The target is an ImmA/IrrE family metallo-endopeptidase from Microbacteriaceae, possibly a single domain of it: MSIHGSRLDDDLLGMFSPTESRIYFDLRLTPIERRSVIAHELGHAYYGHECDNRANERQANIYAARLLIEPEAYARAEVLSSNAHDIADELGVLEILVSTYREHCLHRVGDTTYTDSRMGAGQWLHRFETAPAHA

The starting binder is a nanobody (VHH), numbered sequentially rather than by an antibody scheme: QVQLVESGGGLVQPRGSLRLSCAASGFIFNIPYMSWYRQAPGKEREMVSTIYYSGSSTNYSDSVKGRFTISRDNAKNTVYLHMNSLKPEDTAVYYCNALTFRSRPWGQGTQVTVSS

Modelled complex:
Amino acid sequence: MSIHGSRLDDDLLGMFSPTESRIYFDLRLTPIERRSVIAHELGHAYYGHECDNRANERQANIYAARLLIEPEAYARAEVLSSNAHDIADELGVLEILVSTYREHCLHRVGDTTYTDSRMGAGQWLHRFETAPAHA
Amino acid sequence: QVQLVESGGGLVQPRGSLRLSCAASGFIFNIPYMSWYRQAPGKEREMVSTIYYSGSSTNYSDSVKGRFTISRDNAKNTVYLHMNSLKPEDTAVYYCNALTFRSRPWGQGTQVTVSS
């Protein structure tokens, strides 16, 4: 898997090419946009998505949120502010990934909040690490 | 793909008000943020205002702060720009833009003309 910066066509910001095993991102993206776009495209690569649909986009967003948002960093940011935008600024991600993390990666059992396992580097992207339980 | 259609432009007197609308349609899951841009003849397109996914956070260019308000209705997939205290220098074509994870689609634009 390789990642390349390019000046894409006016409307394109990122793409995954399964034929080339390559992610392209637009050089005009801000640092926060770039991180979030690349992580989203890595989700498509991880799951082997070849078409766009709501289910595939949801999986890619969940993957990006789990990749970029560390549970301990999220917990510290949330103590300072419960506002999703403030948390997103602190974590250096697009706000929608904080919303995705809350909806799909945080789980409440009684008065205890749990997370799914954090994604690791390399081969660890396919495995769930040990994490608090979730139904 | 996401398609954006602007409306609400027109001719207005100085210090007047207008409300622009931008309706999104198509595959509208995952629009991280939406923005208004404007372009006067012979000038580069410039950012006016941005609204993020939750709608509680906004950004404005210095030239419009305090006069313009952006808002978002996610039930209608629509973004609004309330423009108050309009000046002749606000005359431009106003474009709606969205960031998705794959693209940055643009609307066709709506003309705003502030007479002098």

Nothing here is measured; every structure and effect is a prediction.

The site is mostly helical. The binder's CDR3 lies along target loop residues D11 and L13, a hydrophobic patch including V37, L94, I96 and L97, and a polar cluster of H40, E41, H44 and D52. CDR1 runs from the target's N53–R58 stretch to L94 and I96, while CDR2 meets target H85, E95 and S99. Mutations always refer to the binder.

## Step 1: L99A and R102Y

In CDR3, L99 packs against target L13, E33 and L94. Binder R102 forms salt bridges with target E41 and D52, a hydrogen bond with H44 and a backbone pairing with L13. Together, the mutations seem to diminish predicted affinity sharply. No reliable pose emerges. Lost packing and lost charge are both plausible causes.

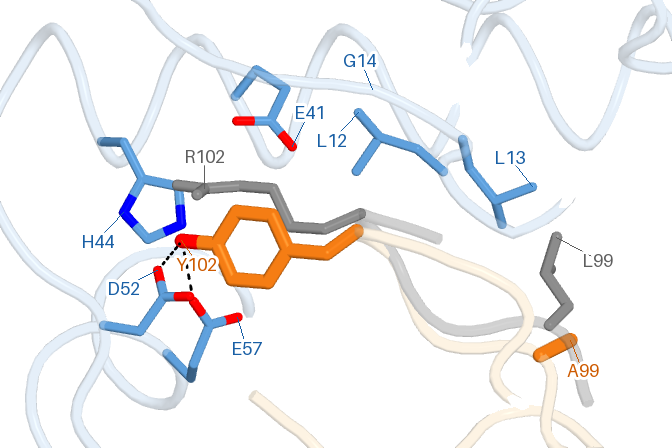
R102Y and L99A near target L13, E41, H44 and D52, with old side chains gray, new ones orange and target residues blue. In every panel, a dashed line is a polar contact in that particular model; the discussion ignores those that don't recur across predictions.

## Step 2: F101R

F101 in CDR3 rests on target S36, V37, H40, I96 and L97. Upon F101R, the complex is predicted to form far less readily. The binder's placement becomes uncertain, probably because a charged side chain suits this largely nonpolar pocket poorly.

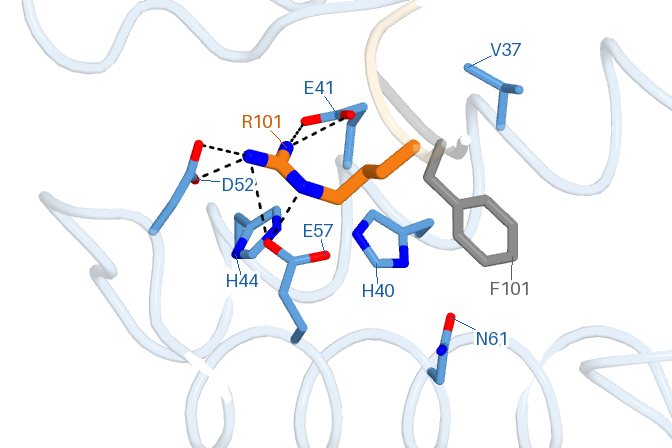
F101R with target V37, H40, E41 and E57.

## Step 3: R104L

R104 in CDR3 makes a salt bridge with target E33, lies against L13 and pairs its backbone with D11. As for R104L, the binder ends up binding worse in the model. The pose is unresolved. Leucine could still pack, but it cannot balance the target's glutamate, which may explain the loss.

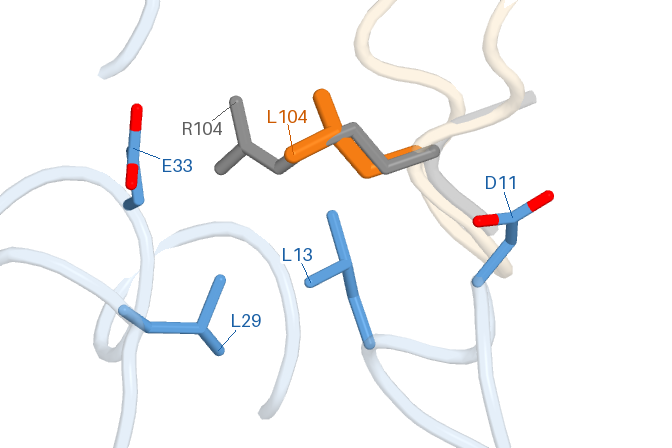
R104L with target D11, L13 and E33.

## Step 4: Y53L

Y53 in CDR2 leans on target I96 and S99. Y53L seems to diminish computed affinity greatly. There is no dependable pose to inspect, but the ring may provide packing or loop support that leucine cannot.

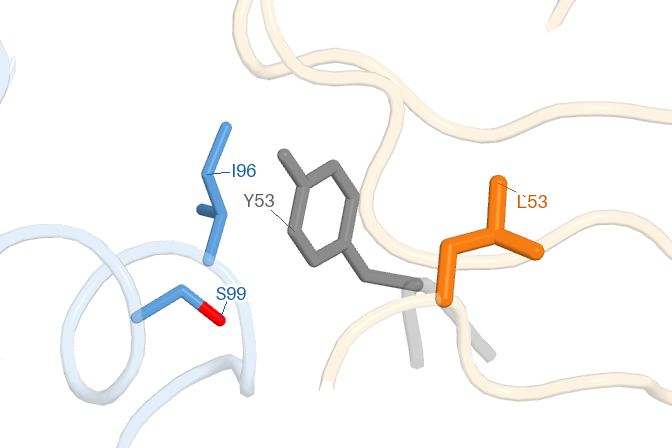
Y53L beside target I96 and S99.

## Step 5: S103P

S103 touches target D11 and sits between two CDR3 arginines whose backbones bond to the target. Upon S103P, the modelled complex forms much less readily. The binder no longer docks convincingly. Proline restricts the backbone and could pull both neighbours out of register.

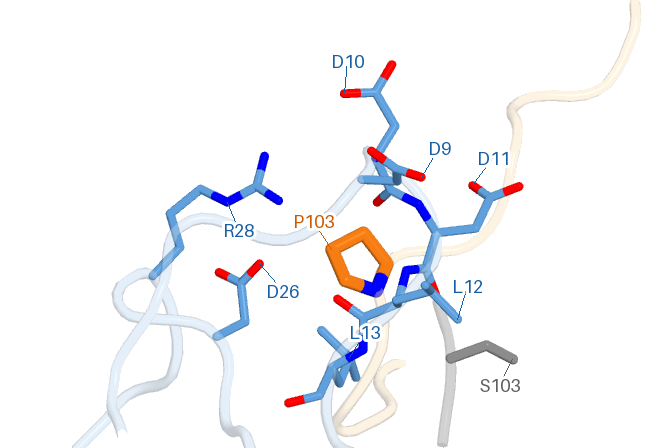
S103P, laid onto the earlier design's pose, near target D11, L12 and L13.

## Step 6: Y53G and R102H

These mutations remove the CDR2 ring on target I96 and S99 and the CDR3 arginine paired with target E41 and D52. As for this pair, the binder is expected to bind worse. Its position is unclear. Glycine offers no side chain, and histidine is short and mostly neutral, so either could contribute. Why the drop is smaller than with Y53L alone is unexplained.

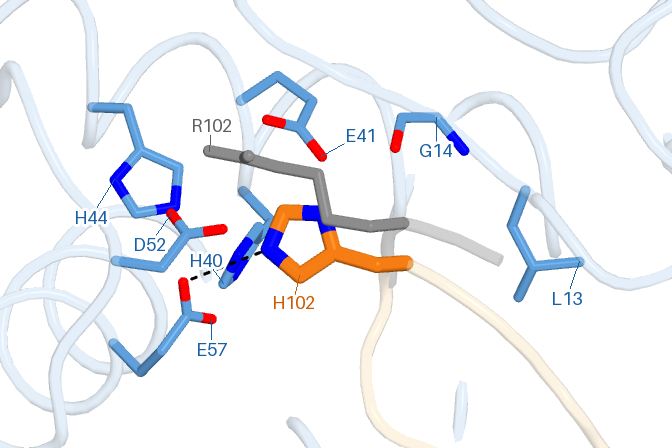
R102H among target H40, E41, H44 and D52.

## Step 7: L99V

L99 sits against target L13, E33 and L94. L99V seems to diminish predicted affinity. No firm pose results. Valine is also hydrophobic, so reach or shape probably matters, in keeping with the loss when alanine occupies this position in step 1.

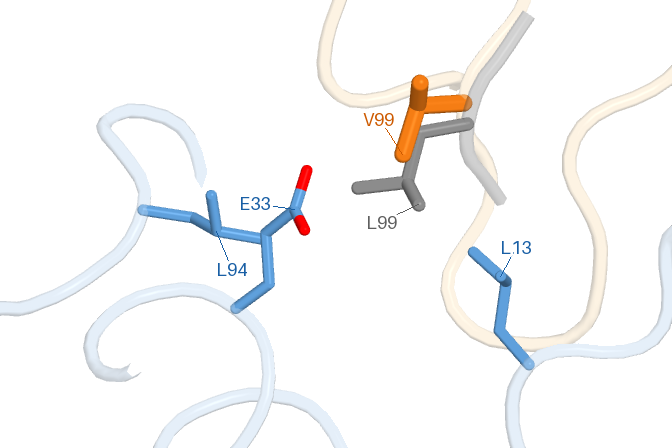
L99V with target L13, E33 and L94.

## Step 8: F27L and F101Q

F27 in CDR1 covers target N53, R54 and E57, and binder F101 fills the pocket by target V37, I96 and L97. Upon both mutations, the complex is computed to form far less readily. The docking is unreliable. A polar residue at 101 echoes step 2, although the loss of the ring at 27 may also count.

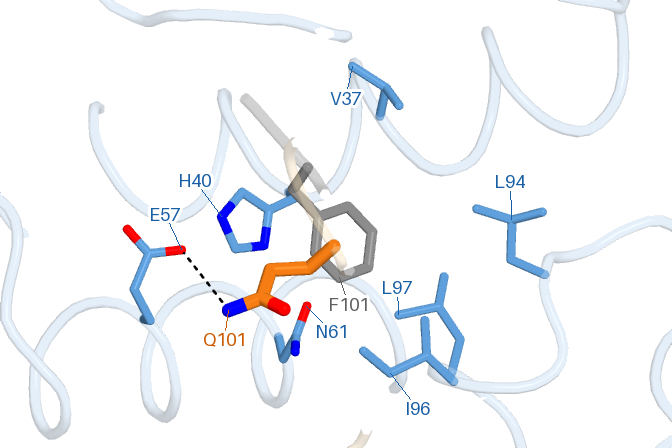
F101Q near target V37, H40, I96 and L97.

## Step 9: S56R

S56 in CDR2 only grazes target N83. As for S56R, the binder ends up binding about as well as before in the prediction. The arginine finds no lasting partner and probably points into solvent. The starting design remains the best design so far.

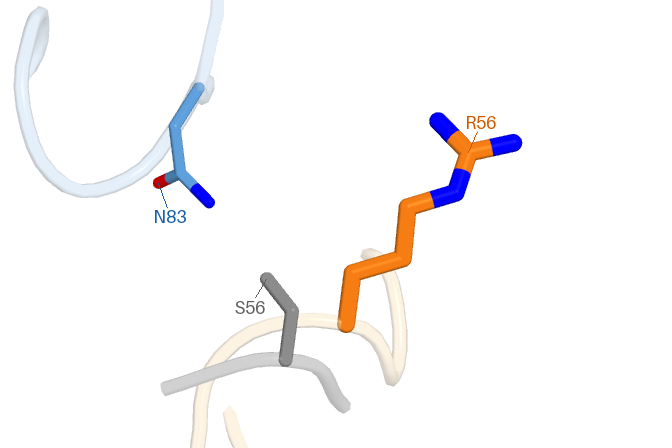
S56R near target N83.

## Step 10: Y52H and R102I

Y52 in CDR2 packs against target H85, while binder R102 engages target E41, H44 and D52. The pair seems to diminish modelled affinity severely. No trustworthy pose is found. Isoleucine cannot form salt bridges, a likely cost, but the smaller ring at 52 is not tested separately.

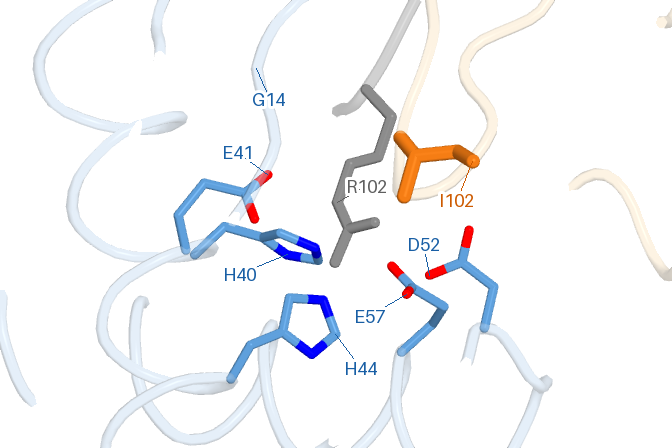
R102I among target H40, E41, H44 and D52.

## Step 11: P32N

P32 in CDR1 lies on target L94 and I96. Upon P32N, the complex is predicted to form far more readily, and this becomes the best design so far. Asparagine keeps both contacts. Binder N30 gains a hydrogen bond to target E57, binder F29 reaches target R54, and binder Y53 reaches target E95. Releasing proline's constraint probably lets the loop settle more closely.

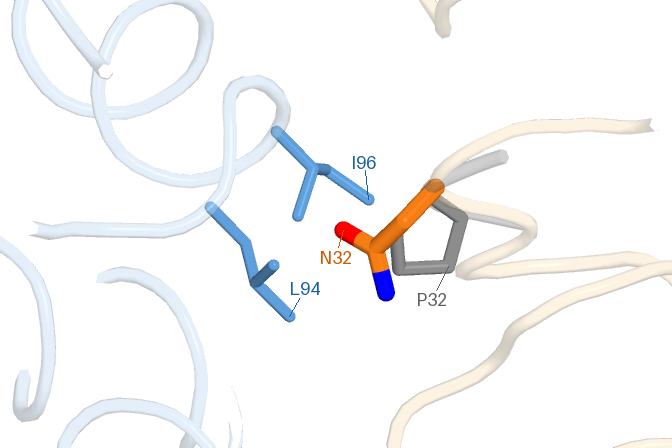
P32N against target L94 and I96.

## Step 12: N32K and R102K

N32 packs on target L94 and I96, and binder R102 still bonds to target E41, H44 and D52. As for the two lysines, the binder is expected to bind much worse. The pose becomes uncertain. Lysine at 32 may be too long and charged for its nonpolar neighbours. At 102 it retains the charge but lacks arginine's broad hydrogen-bonding group. Their effects cannot be separated.

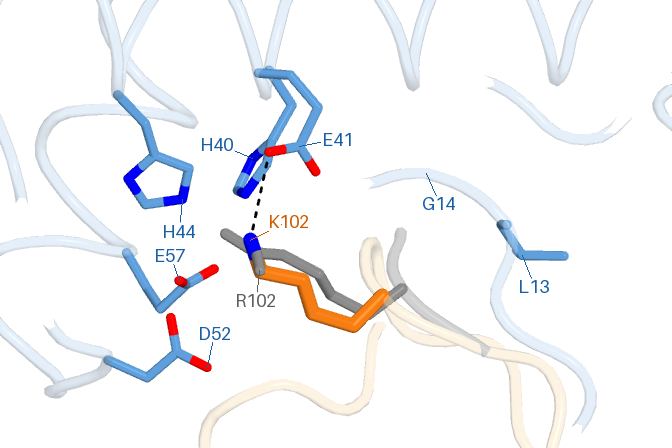
R102K with target E41, H44, D52 and E57.

## Step 13: M34V

M34 in CDR1 has no stable contact with the target. M34V seems to leave predicted affinity intact. Valine makes no stable contact either, and the mutation is not kept.

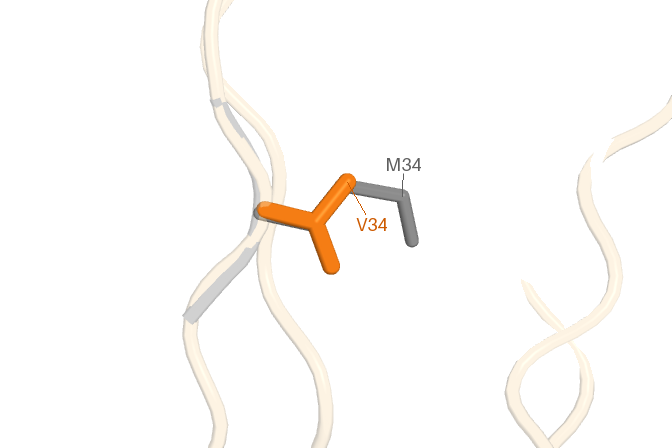
M34V, with no target residue close enough to draw.

## Step 14: Y33I

Y33 in CDR1 forms a hydrogen bond with target E33. Upon Y33I, the modelled complex forms less readily. Isoleucine makes no steady contact, and binder Y53 leaves target E95, I96 and S99. Binder N32 gains hydrogen bonds to the target backbone and binder Y52 reaches target E95, but these apparently do not make up for the losses.

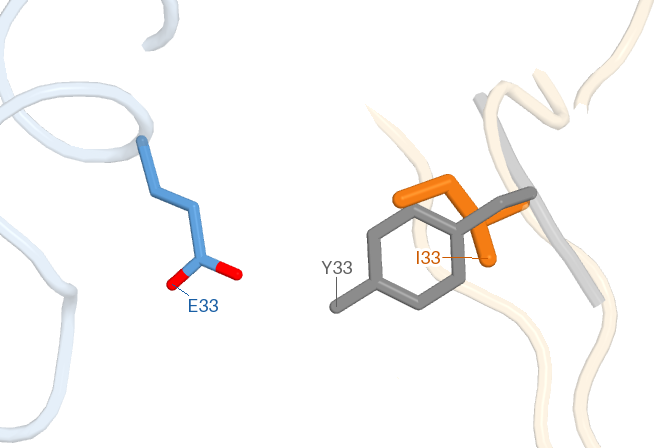
Y33I near target E33.

## Step 15: I28T and F101L

I28 in CDR1 has no lasting target contact, while F101 in CDR3 packs on target S36, V37, H40, L94, I96 and L97. As for this pair, the binder ends up binding far better in the model, and both mutations are carried forward.

Binder T28 stays off the target, and L101 keeps target S36, H40, I96 and L97. Binder N32 now bonds to the backbone of target E95 and I96, and binder F27 packs on target R54. Meanwhile, binder Y53 loses target E95 and S99, and binder L99 loses target L13. Unlike arginine and glutamine, leucine keeps the pocket nonpolar, and its smaller size may allow closer seating. Neither mutation is tested alone, so the credit stays with the pair.

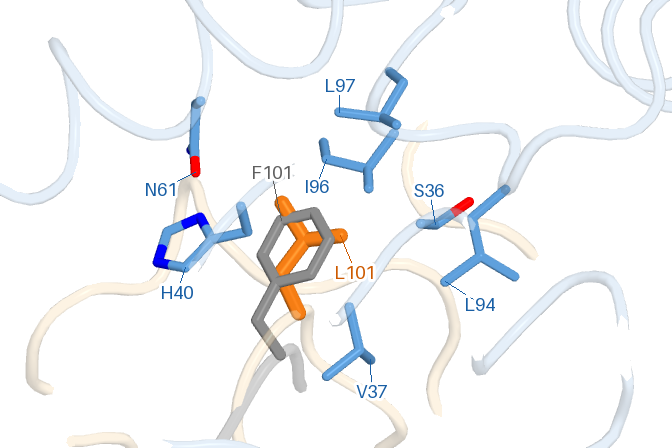
F101L with target S36, V37, H40, I96 and L97.

## Step 16: M34V

M34 still makes no stable target contact in the design carrying N32, T28 and L101. Here M34V seems to enhance predicted affinity, giving a new best design so far. Valine remains away from the target, while binder S56 gains packing on target H85. An indirect shift of the loops is possible, but the contacts do not explain the difference from step 13.

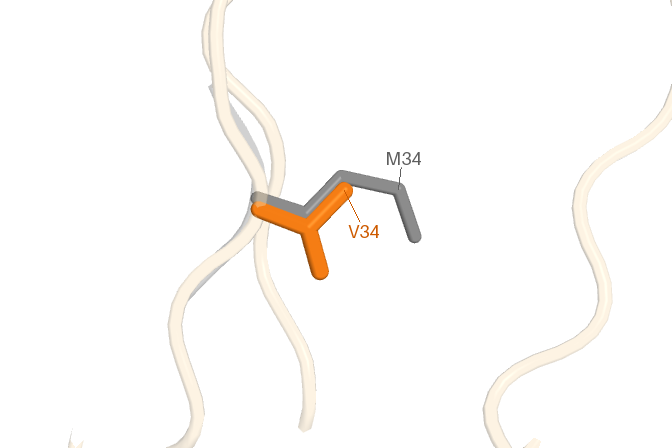
M34V, with no target residue within drawing range.

## Step 17: Y52E and S56D

In CDR2, Y52 packs on target H85 and E95. Binder S56 now touches target H85 and bonds to target E95 and, through its own backbone, N83. Upon both mutations, the complex is computed to form less readily, and they are dropped.

Binder E52 forms a hydrogen bond with target H85 but sits close to the like charge of E95. Binder D56 merely brushes target N83. Repulsion and the lost serine contacts probably outweigh new hydrogen bonds from binder S54 to target S99 and from binder G55 to target E95.

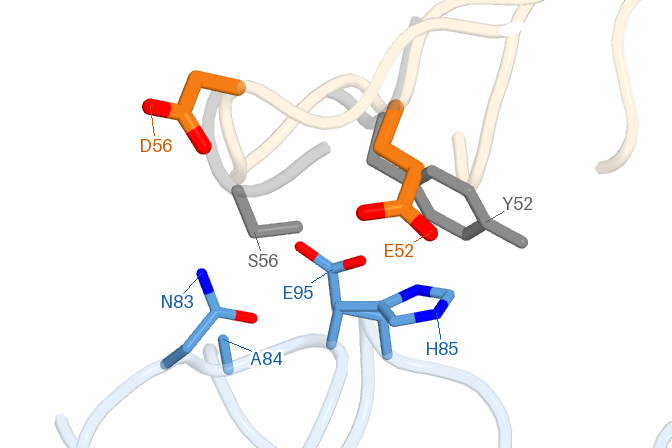
Y52E and S56D near target N83, A84, H85 and E95.

## What the target wants

The best design overall carries I28T, P32N, M34V and F101L. It has a confidently modelled interface and is predicted to bind far better than the start: QVQLVESGGGLVQPRGSLRLSCAASGFTFNINYVSWYRQAPGKEREMVSTIYYSGSSTNYSDSVKGRFTISRDNAKNTVYLHMNSLKPEDTAVYYCNALTLRSRPWGQGTQVTVSS

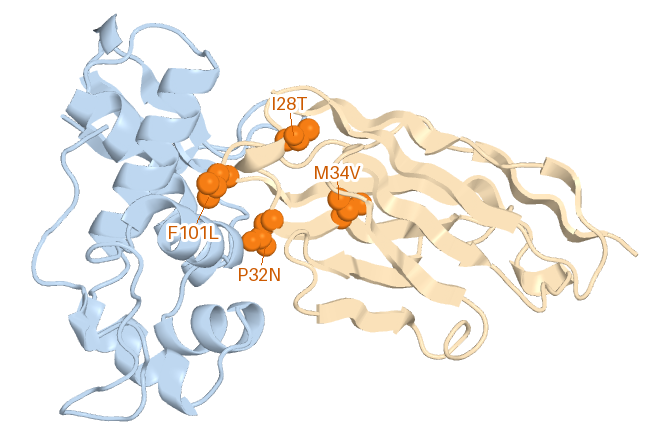
The whole final complex, with the target pale blue, the binder pale orange and side chains that differ from the start as orange spheres.

In CDR3, the predictions favor leucine at 99 against target E33 and L94, and a nonpolar residue at 101, with leucine in the best design, against target H40, I96 and L97. They favor arginine at 104 for target E33 and at 102 for target E41, D52 and E57, although every replacement at 102 comes with a second mutation. Both arginines also pair their backbones with the target, so proline between them is best avoided, as are a shorter side chain at 99 and a polar or charged one at 101.

In CDR1, the favored arrangement has F27 and F29 on the target's helix around R54 and E57, N30 bonding to target E57 and N61, and N32 bonding to the backbone of target E95 and I96. Tyrosines at binder positions 33 and 53 are worth retaining because replacing them weakens predicted binding, even though neither shows a steady contact in the final model. Valine at 34 helps only in the later background.

In CDR2, the predictions favor Y52 on target H85 and E95, with small neutral hydrogen-bond donors at 54 and 56. They disfavor crowding acidic side chains around target E95.